# Reading a minibinder interface, one edit at a time

The target is a transcriptional regulatory protein from Stenotrophomonas.

Target sequence: MAFTERRCRICGCTELQACRGGCSWIDKDLCSSCGEAASHTAPVIMGQRLLIAGSSIKLSRTEAVVMQVLVAAPDRLVEVDALHAAMYPGSKPPSRESNVLQVLVSRVRRKLAAAGHKHAIETIRLRGYRFVMPQGGAA

Starting binder: NNNHRGNHGKYSERVVRRLHRQFRREMLRVARRELPDDQAYHTEHILNQDIDTQDELLDTIDELEELFTDTGMFSREMRRIIRKFRRILQ

The two are predicted to dock like this:
Amino acid sequence: MAFTERRCRICGCTELQACRGGCSWIDKDLCSSCGEAASHTAPVIMGQRLLIAGSSIKLSRTEAVVMQVLVAAPDRLVEVDALHAAMYPGSKPPSRESNVLQVLVSRVRRKLAAAGHKHAIETIRLRGYRFVMPQGGAA
Amino acid sequence: NNNHRGNHGKYSERVVRRLHRQFRREMLRVARRELPDDQAYHTEHILNQDIDTQDELLDTIDELEELFTDTGMFSREMRRIIRKFRRILQ
């Protein structure tokens, strides 16, 4: 019985708390789910974590829903109505005048900035938001 | 540890679900009375999420506090409710 608990360096999963859907180890500190994501440069949402350019950012449940929509359409405008529909599935969406989404995006921006990605979300005034694909490092 | 967060999980899932129902009941009453319809609706959505563990309940409390703080709609009664349940979960 080993006392050292293996933890994924990307998502933080362990032997006791595997990724949703299950995962296995492909390296000493890398689970199979994150290994598959890391083989691609595109940002991805894994549960309540955003994997972006080697960072793993913990999100609230609602923040993860919003970011899933944004990162699935990189560099493209996502309208407020589409984000509201994702936030409230099977329910009447709030009016476009609601500021709840604006507040959530502001908090996600703060989390992204703390991880070095302060320009990852652009506001397109009167329309919605755009996730800006991170650029590779400078040579 | 997340390891270290195990020290915060002193309550069973059954107890946590009971605490969540109590928190939801108290907070929804205030939110429906005091918040604009869209913020009350979002508050209800957050409160209706499935909560089984103490960490999940604390995350829910944190998400609501952030919302109320950022929108400027954080009344004395809402603060009291949040302080009450944080103290219980401490």

Every structure and outcome here is a model's prediction, and none has been checked by experiment.

## The central loop and helix 2

The binder's Ile51 sits in a loop and only grazes target Arg61. What does the larger side chain of I51W do?

Prediction: The candidate ranks about level with the start, which remains the working design. Trp51 lies against the arginine, as aromatic rings often do, but the added contact brings no evident benefit.

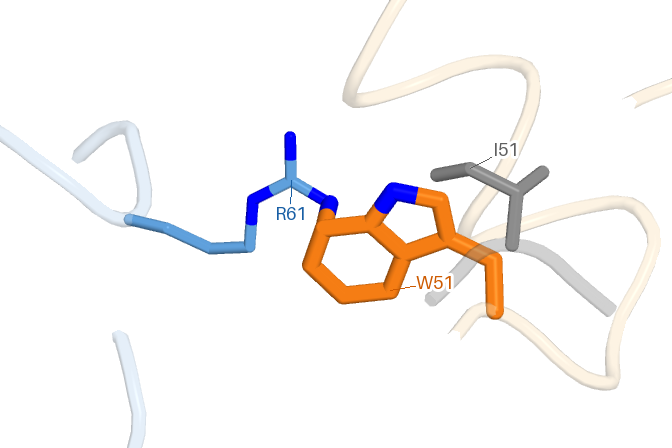
I51W beside target Arg61, with the old side chain gray, the new one orange and the target residue blue. Each close-up shows one of several predicted models, with close polar atoms joined by dashes; the text counts only contacts that most of the models share.

Arg14, in binder helix 2, has no lasting contact with the target. Does R14K matter?

Prediction: The ranking is essentially unchanged, and the edit is not kept. The pose shifts, but Lys14 finds no stable partner either, so this position seems to accept either positive side chain.

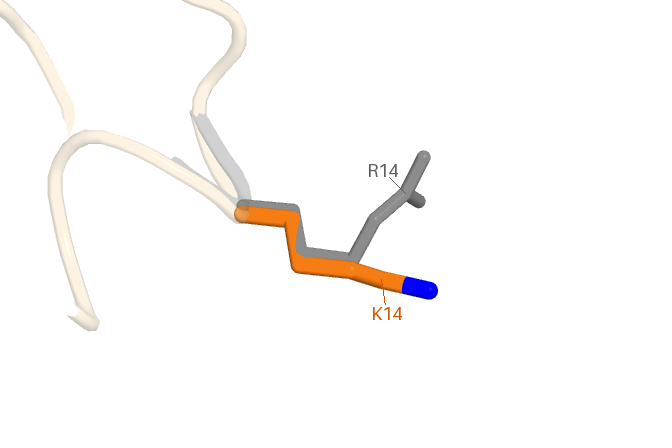
R14K, with the old binder laid onto the new pose and no target residue near enough to draw.

## Along helix 3

Binder His42 nestles against target Thr62, Tyr88 and Val100, and hydrogen-bonds to that tyrosine. What happens when H42G removes its side chain?

Prediction: The calculation strongly disfavors it, so histidine stays. The binder can no longer be placed reliably on the target. Lost packing and a lost hydrogen bond are likely causes, and glycine may also loosen the helix.

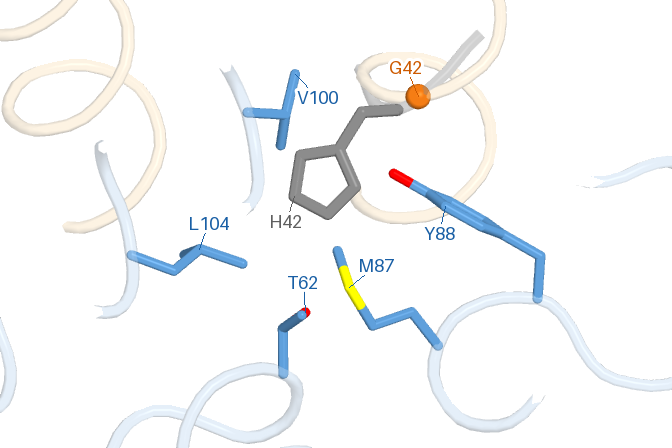
H42G laid onto the earlier pose, with target Thr62, Met87, Tyr88, Val100 and Leu104.

One turn along, binder Ile46 just brushes target Thr62. How does I46V, shorter by one carbon, fare?

Prediction: It ranks far better and becomes the working design. Val46 touches the threonine just as lightly, so the contacts do not explain the gain.

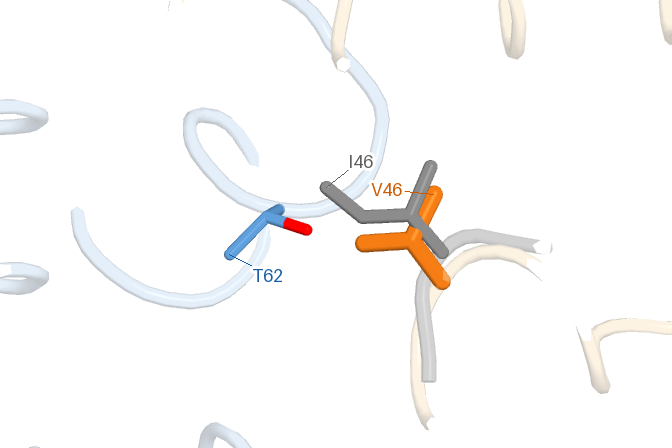
I46V next to target Thr62.

The binder's Tyr41 leans on target Tyr88 and hydrogen-bonds to the backbone of target Lys92. What comes of Y41N?

Prediction: This candidate ranks worse and is set aside. The pose moves, and Asn41 holds no consistent contact. Asparagine can form hydrogen bonds, but probably lacks the reach to stand in for tyrosine's ring and hydroxyl.

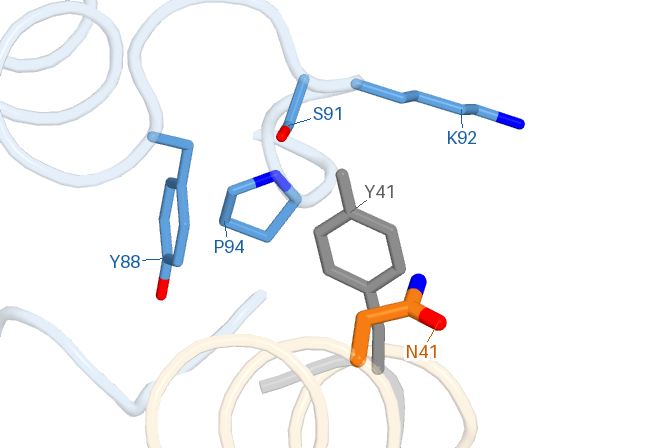
Y41N with target Tyr88, Ser91, Lys92 and Pro94.

## The acidic face of helix 4

Binder Asp59 makes only glancing contact with target Gln48 and Lys58. How does D59F compare with the working design?

Prediction: It ranks far worse and is dropped. No dependable pose emerges with Phe59. A bulky, nonpolar ring may be a poor neighbor for these polar target residues.

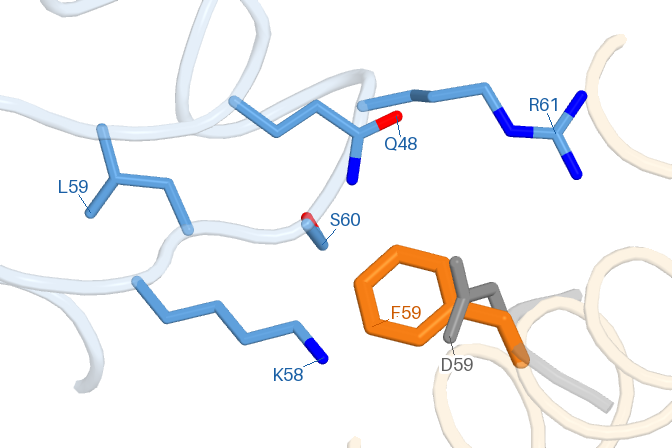
D59F with target Gln48, Lys58, Leu59, Ser60 and Arg61.

Binder Glu66 rests against target Arg107 and forms a salt bridge with it, but also lies near the target's negative Glu63. What does reversing the charge with E66K do?

Prediction: The edit is heavily disfavored, and glutamate remains. The model cannot settle on a placement for the binder. Losing the bridge and setting a positive charge beside the arginine probably outweighs any relief of repulsion between the glutamates.

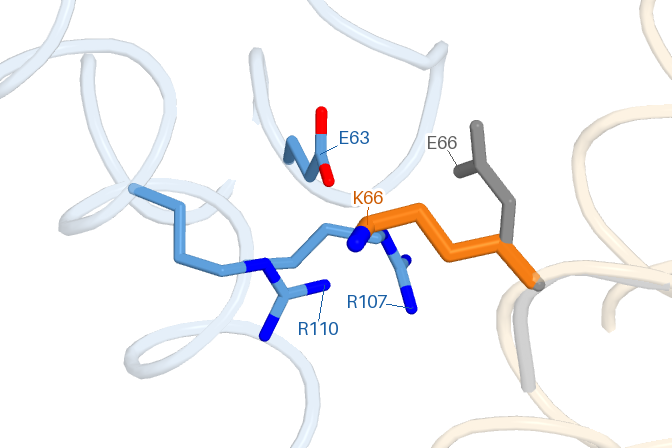
E66K laid onto the earlier pose, with target Glu63, Arg107 and Arg110.

Back at binder Asp59, which skims target Gln48 and Lys58, what is the effect of D59W?

Prediction: The candidate ranks far worse than the working design and is discarded. Trp59 does press against the lysine, but the pose shifts. With two aromatics faring badly, the site appears to tolerate bulk poorly.

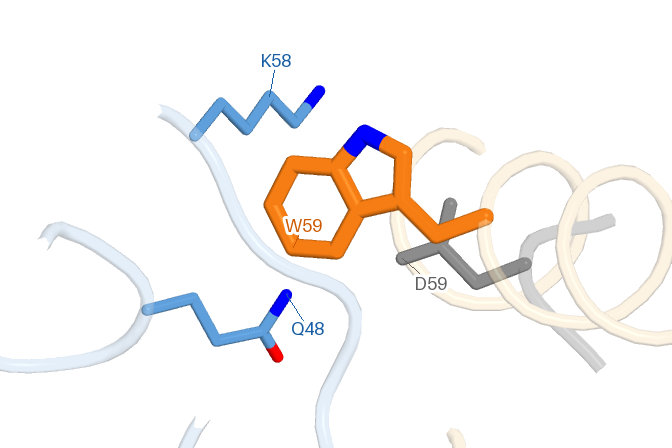
D59W beside target Gln48 and Lys58.

## Helix 3 and the loop that follows

Binder Tyr41 spans target Tyr88 and the backbone of target Lys92. How does a different aromatic, Y41W, fare?

Prediction: The calculation disfavors it by a wide margin, so tyrosine is retained. Trp41 meets target Pro94 and makes neither original contact. Taken with Y41N, this suggests that the site depends on tyrosine's particular shape and hydroxyl.

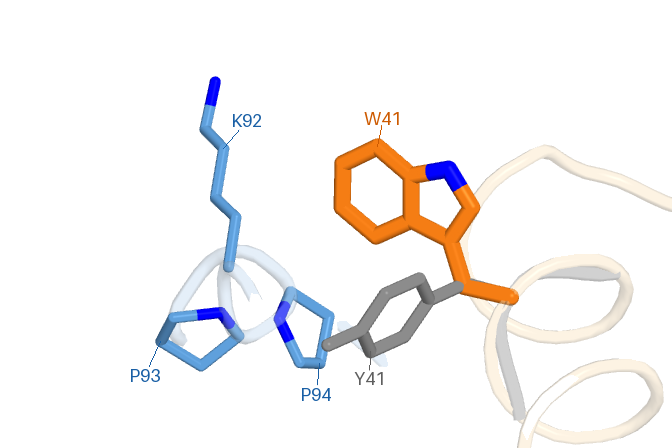
Y41W with target Lys92, Pro93 and Pro94, the old binder laid onto the new pose.

In the binder's loop, Asp50 hydrogen-bonds through its backbone to target Arg61. What does D50P change?

Prediction: It ranks better and joins I46V in the working design. Pro50 keeps the backbone bond, although binder Gln49 loses its own hydrogen bond to the same arginine. Proline restricts backbone motion, so it may hold the loop in a suitable shape.

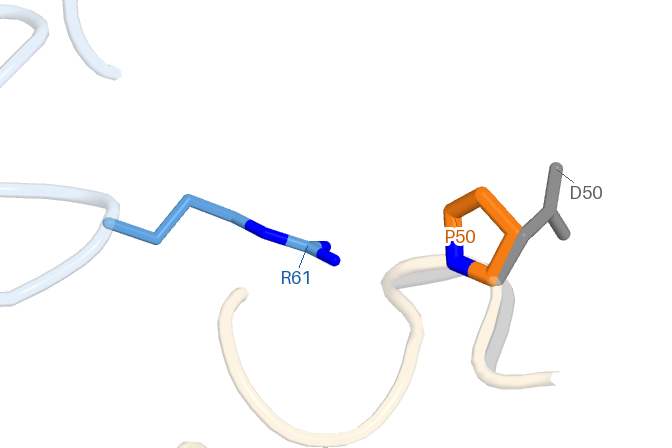
D50P near target Arg61, the old binder laid onto the new pose.

Asp38, in binder helix 3, touches and hydrogen-bonds to target Ser98, and also bonds to the backbone of target Asn99. Where does D38S land?

Prediction: The calculation is about indifferent, and aspartate stays. Ser38 still sits against the target serine but makes neither hydrogen bond. Those bonds may be worth little, perhaps because water can replace them.

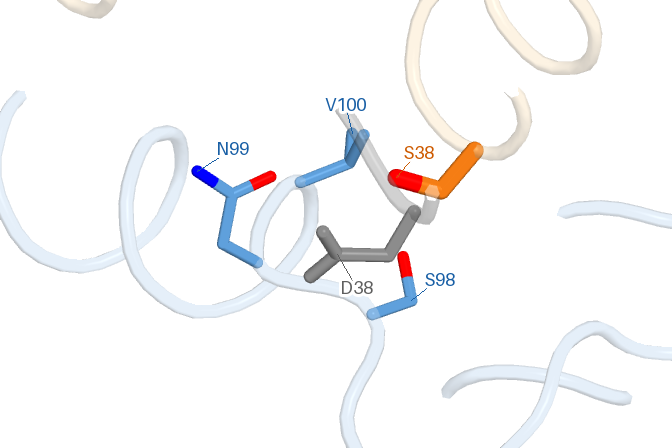
D38S with target Ser98, Asn99 and Val100.

Next door, binder Gln39 hydrogen-bonds to target Asn99. What happens with Q39Y?

Prediction: This edit is favored and is carried into the working design. Tyr39 lies across target Asn99 and Val100. Elsewhere, binder Asp38 loses its hydrogen bond to target Ser98, and binder Asp70 comes away from target Val103. The new packing may contribute, though the contacts alone do not establish the cause.

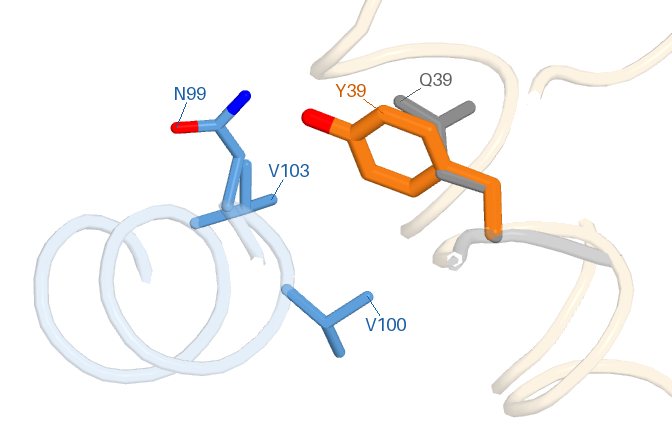
Q39Y with target Asn99, Val100 and Val103.

With binder Tyr39 now covering target Asn99 and Val100, how does Y39L compare?

Prediction: The two rank about equally, and the working design keeps tyrosine. Leu39 only grazes the valine, so the ring's broader contact seems dispensable. What tyrosine and leucine may share is a more hydrophobic character than glutamine.

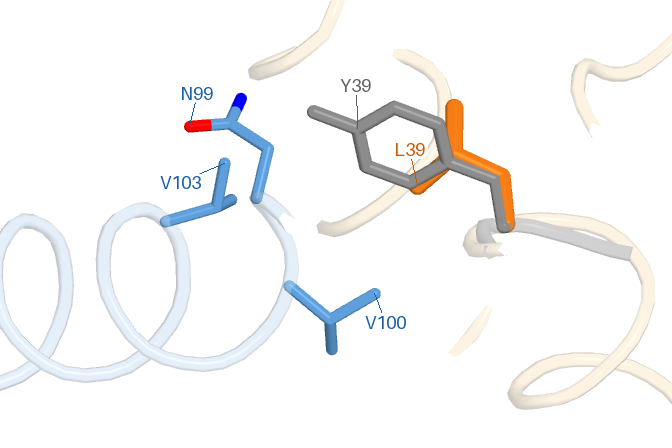
Y39L with target Asn99, Val100 and Val103.

## Across helices 3 and 4

Binder His42 still sits among target Thr62, Tyr88 and Val100, hydrogen-bonded to the tyrosine. What does the nonpolar replacement H42L do?

Prediction: It ranks far worse and is not adopted. Leu42 keeps packing against the tyrosine and valine, but loses the threonine and the hydrogen bond. Hydrophobic bulk alone is apparently not enough here.

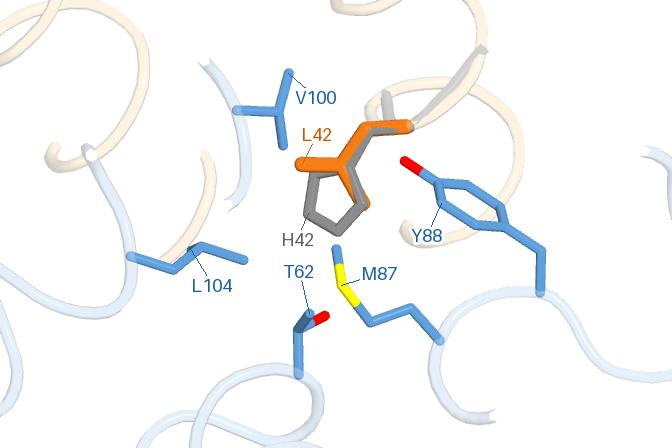
H42L with target Thr62, Met87, Tyr88, Val100 and Leu104, the old binder laid onto the new pose.

In the current working design, binder Asp59 forms a salt bridge with target Lys58. What follows when D59N removes the charge?

Prediction: The ranking hardly moves, leaving aspartate in place. Asn59 has only faint contact with target Gln48 and Lys58. The bridge therefore looks optional, which points to size more than lost charge as the trouble with the aromatics.

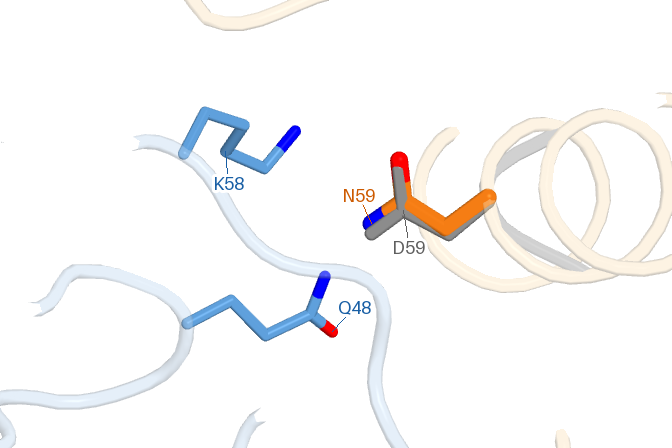
D59N with target Gln48 and Lys58, the old binder laid onto the new pose.

H42M offers a flexible chain in place of binder His42, with its hydrogen bond to target Tyr88 and its packing there and on target Thr62 and Val100. How does it rank?

Prediction: The candidate is strongly disfavored, and histidine remains. Met42 touches the threonine and valine and reaches target Leu104, but loses the tyrosine. None of the three replacements can supply histidine's hydrogen bond or flat ring, a plausible common cause.

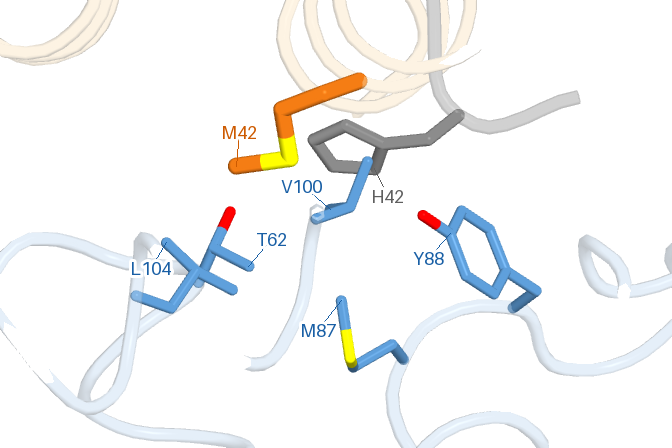
H42M with target Thr62, Met87, Tyr88, Val100 and Leu104.

On binder helix 4, Asp70 forms salt bridges with target Arg107 and Arg110. What is the result of D70W?

Prediction: It ranks worse, so the edit is left out. Trp70 spreads over target Val103, Ser106, Arg107 and Arg110, but this wider contact probably cannot repay the loss of charge pairing.

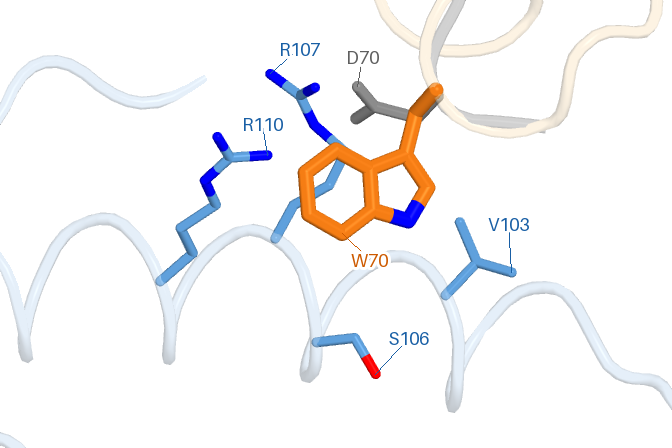
D70W with target Val103, Ser106, Arg107 and Arg110, the old binder laid onto the new pose.

## The whole interface

The best design of the series is I46V/D50P/Q39Y. It ranks far better than the start, and its interface is predicted with confidence.

Final binder: NNNHRGNHGKYSERVVRRLHRQFRREMLRVARRELPDDYAYHTEHVLNQPIDTQDELLDTIDELEELFTDTGMFSREMRRIIRKFRRILQ

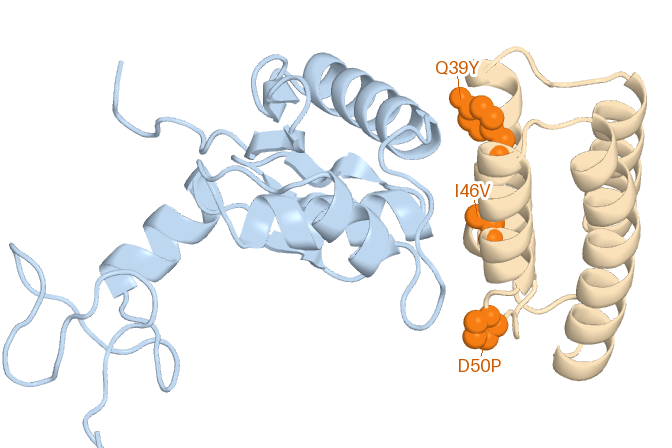
The final complex, with the target pale blue, the binder pale orange and side chains that differ from the start as orange spheres.

On binder helix 3, the predictions favor rings that both pack and hydrogen-bond: His42 against target Thr62, Tyr88 and Val100, and Tyr41 between target Tyr88 and Lys92. Every replacement tried at either position ranks lower. On helix 4, they favor acidic side chains, with binder Glu66 facing target Arg107 and binder Asp70 bridging that arginine and target Arg110. The binder's His45, Glu63 and Thr71 also make contact, but no candidate tests them.

Around this core, the calculation prefers valine to isoleucine at binder position 46, proline at 50, tyrosine or leucine at 39, and a small polar residue at 59. It disfavors aromatics at 59, a positive charge at 66, and trading the polar contacts at 41, 42 or 70 for packing alone.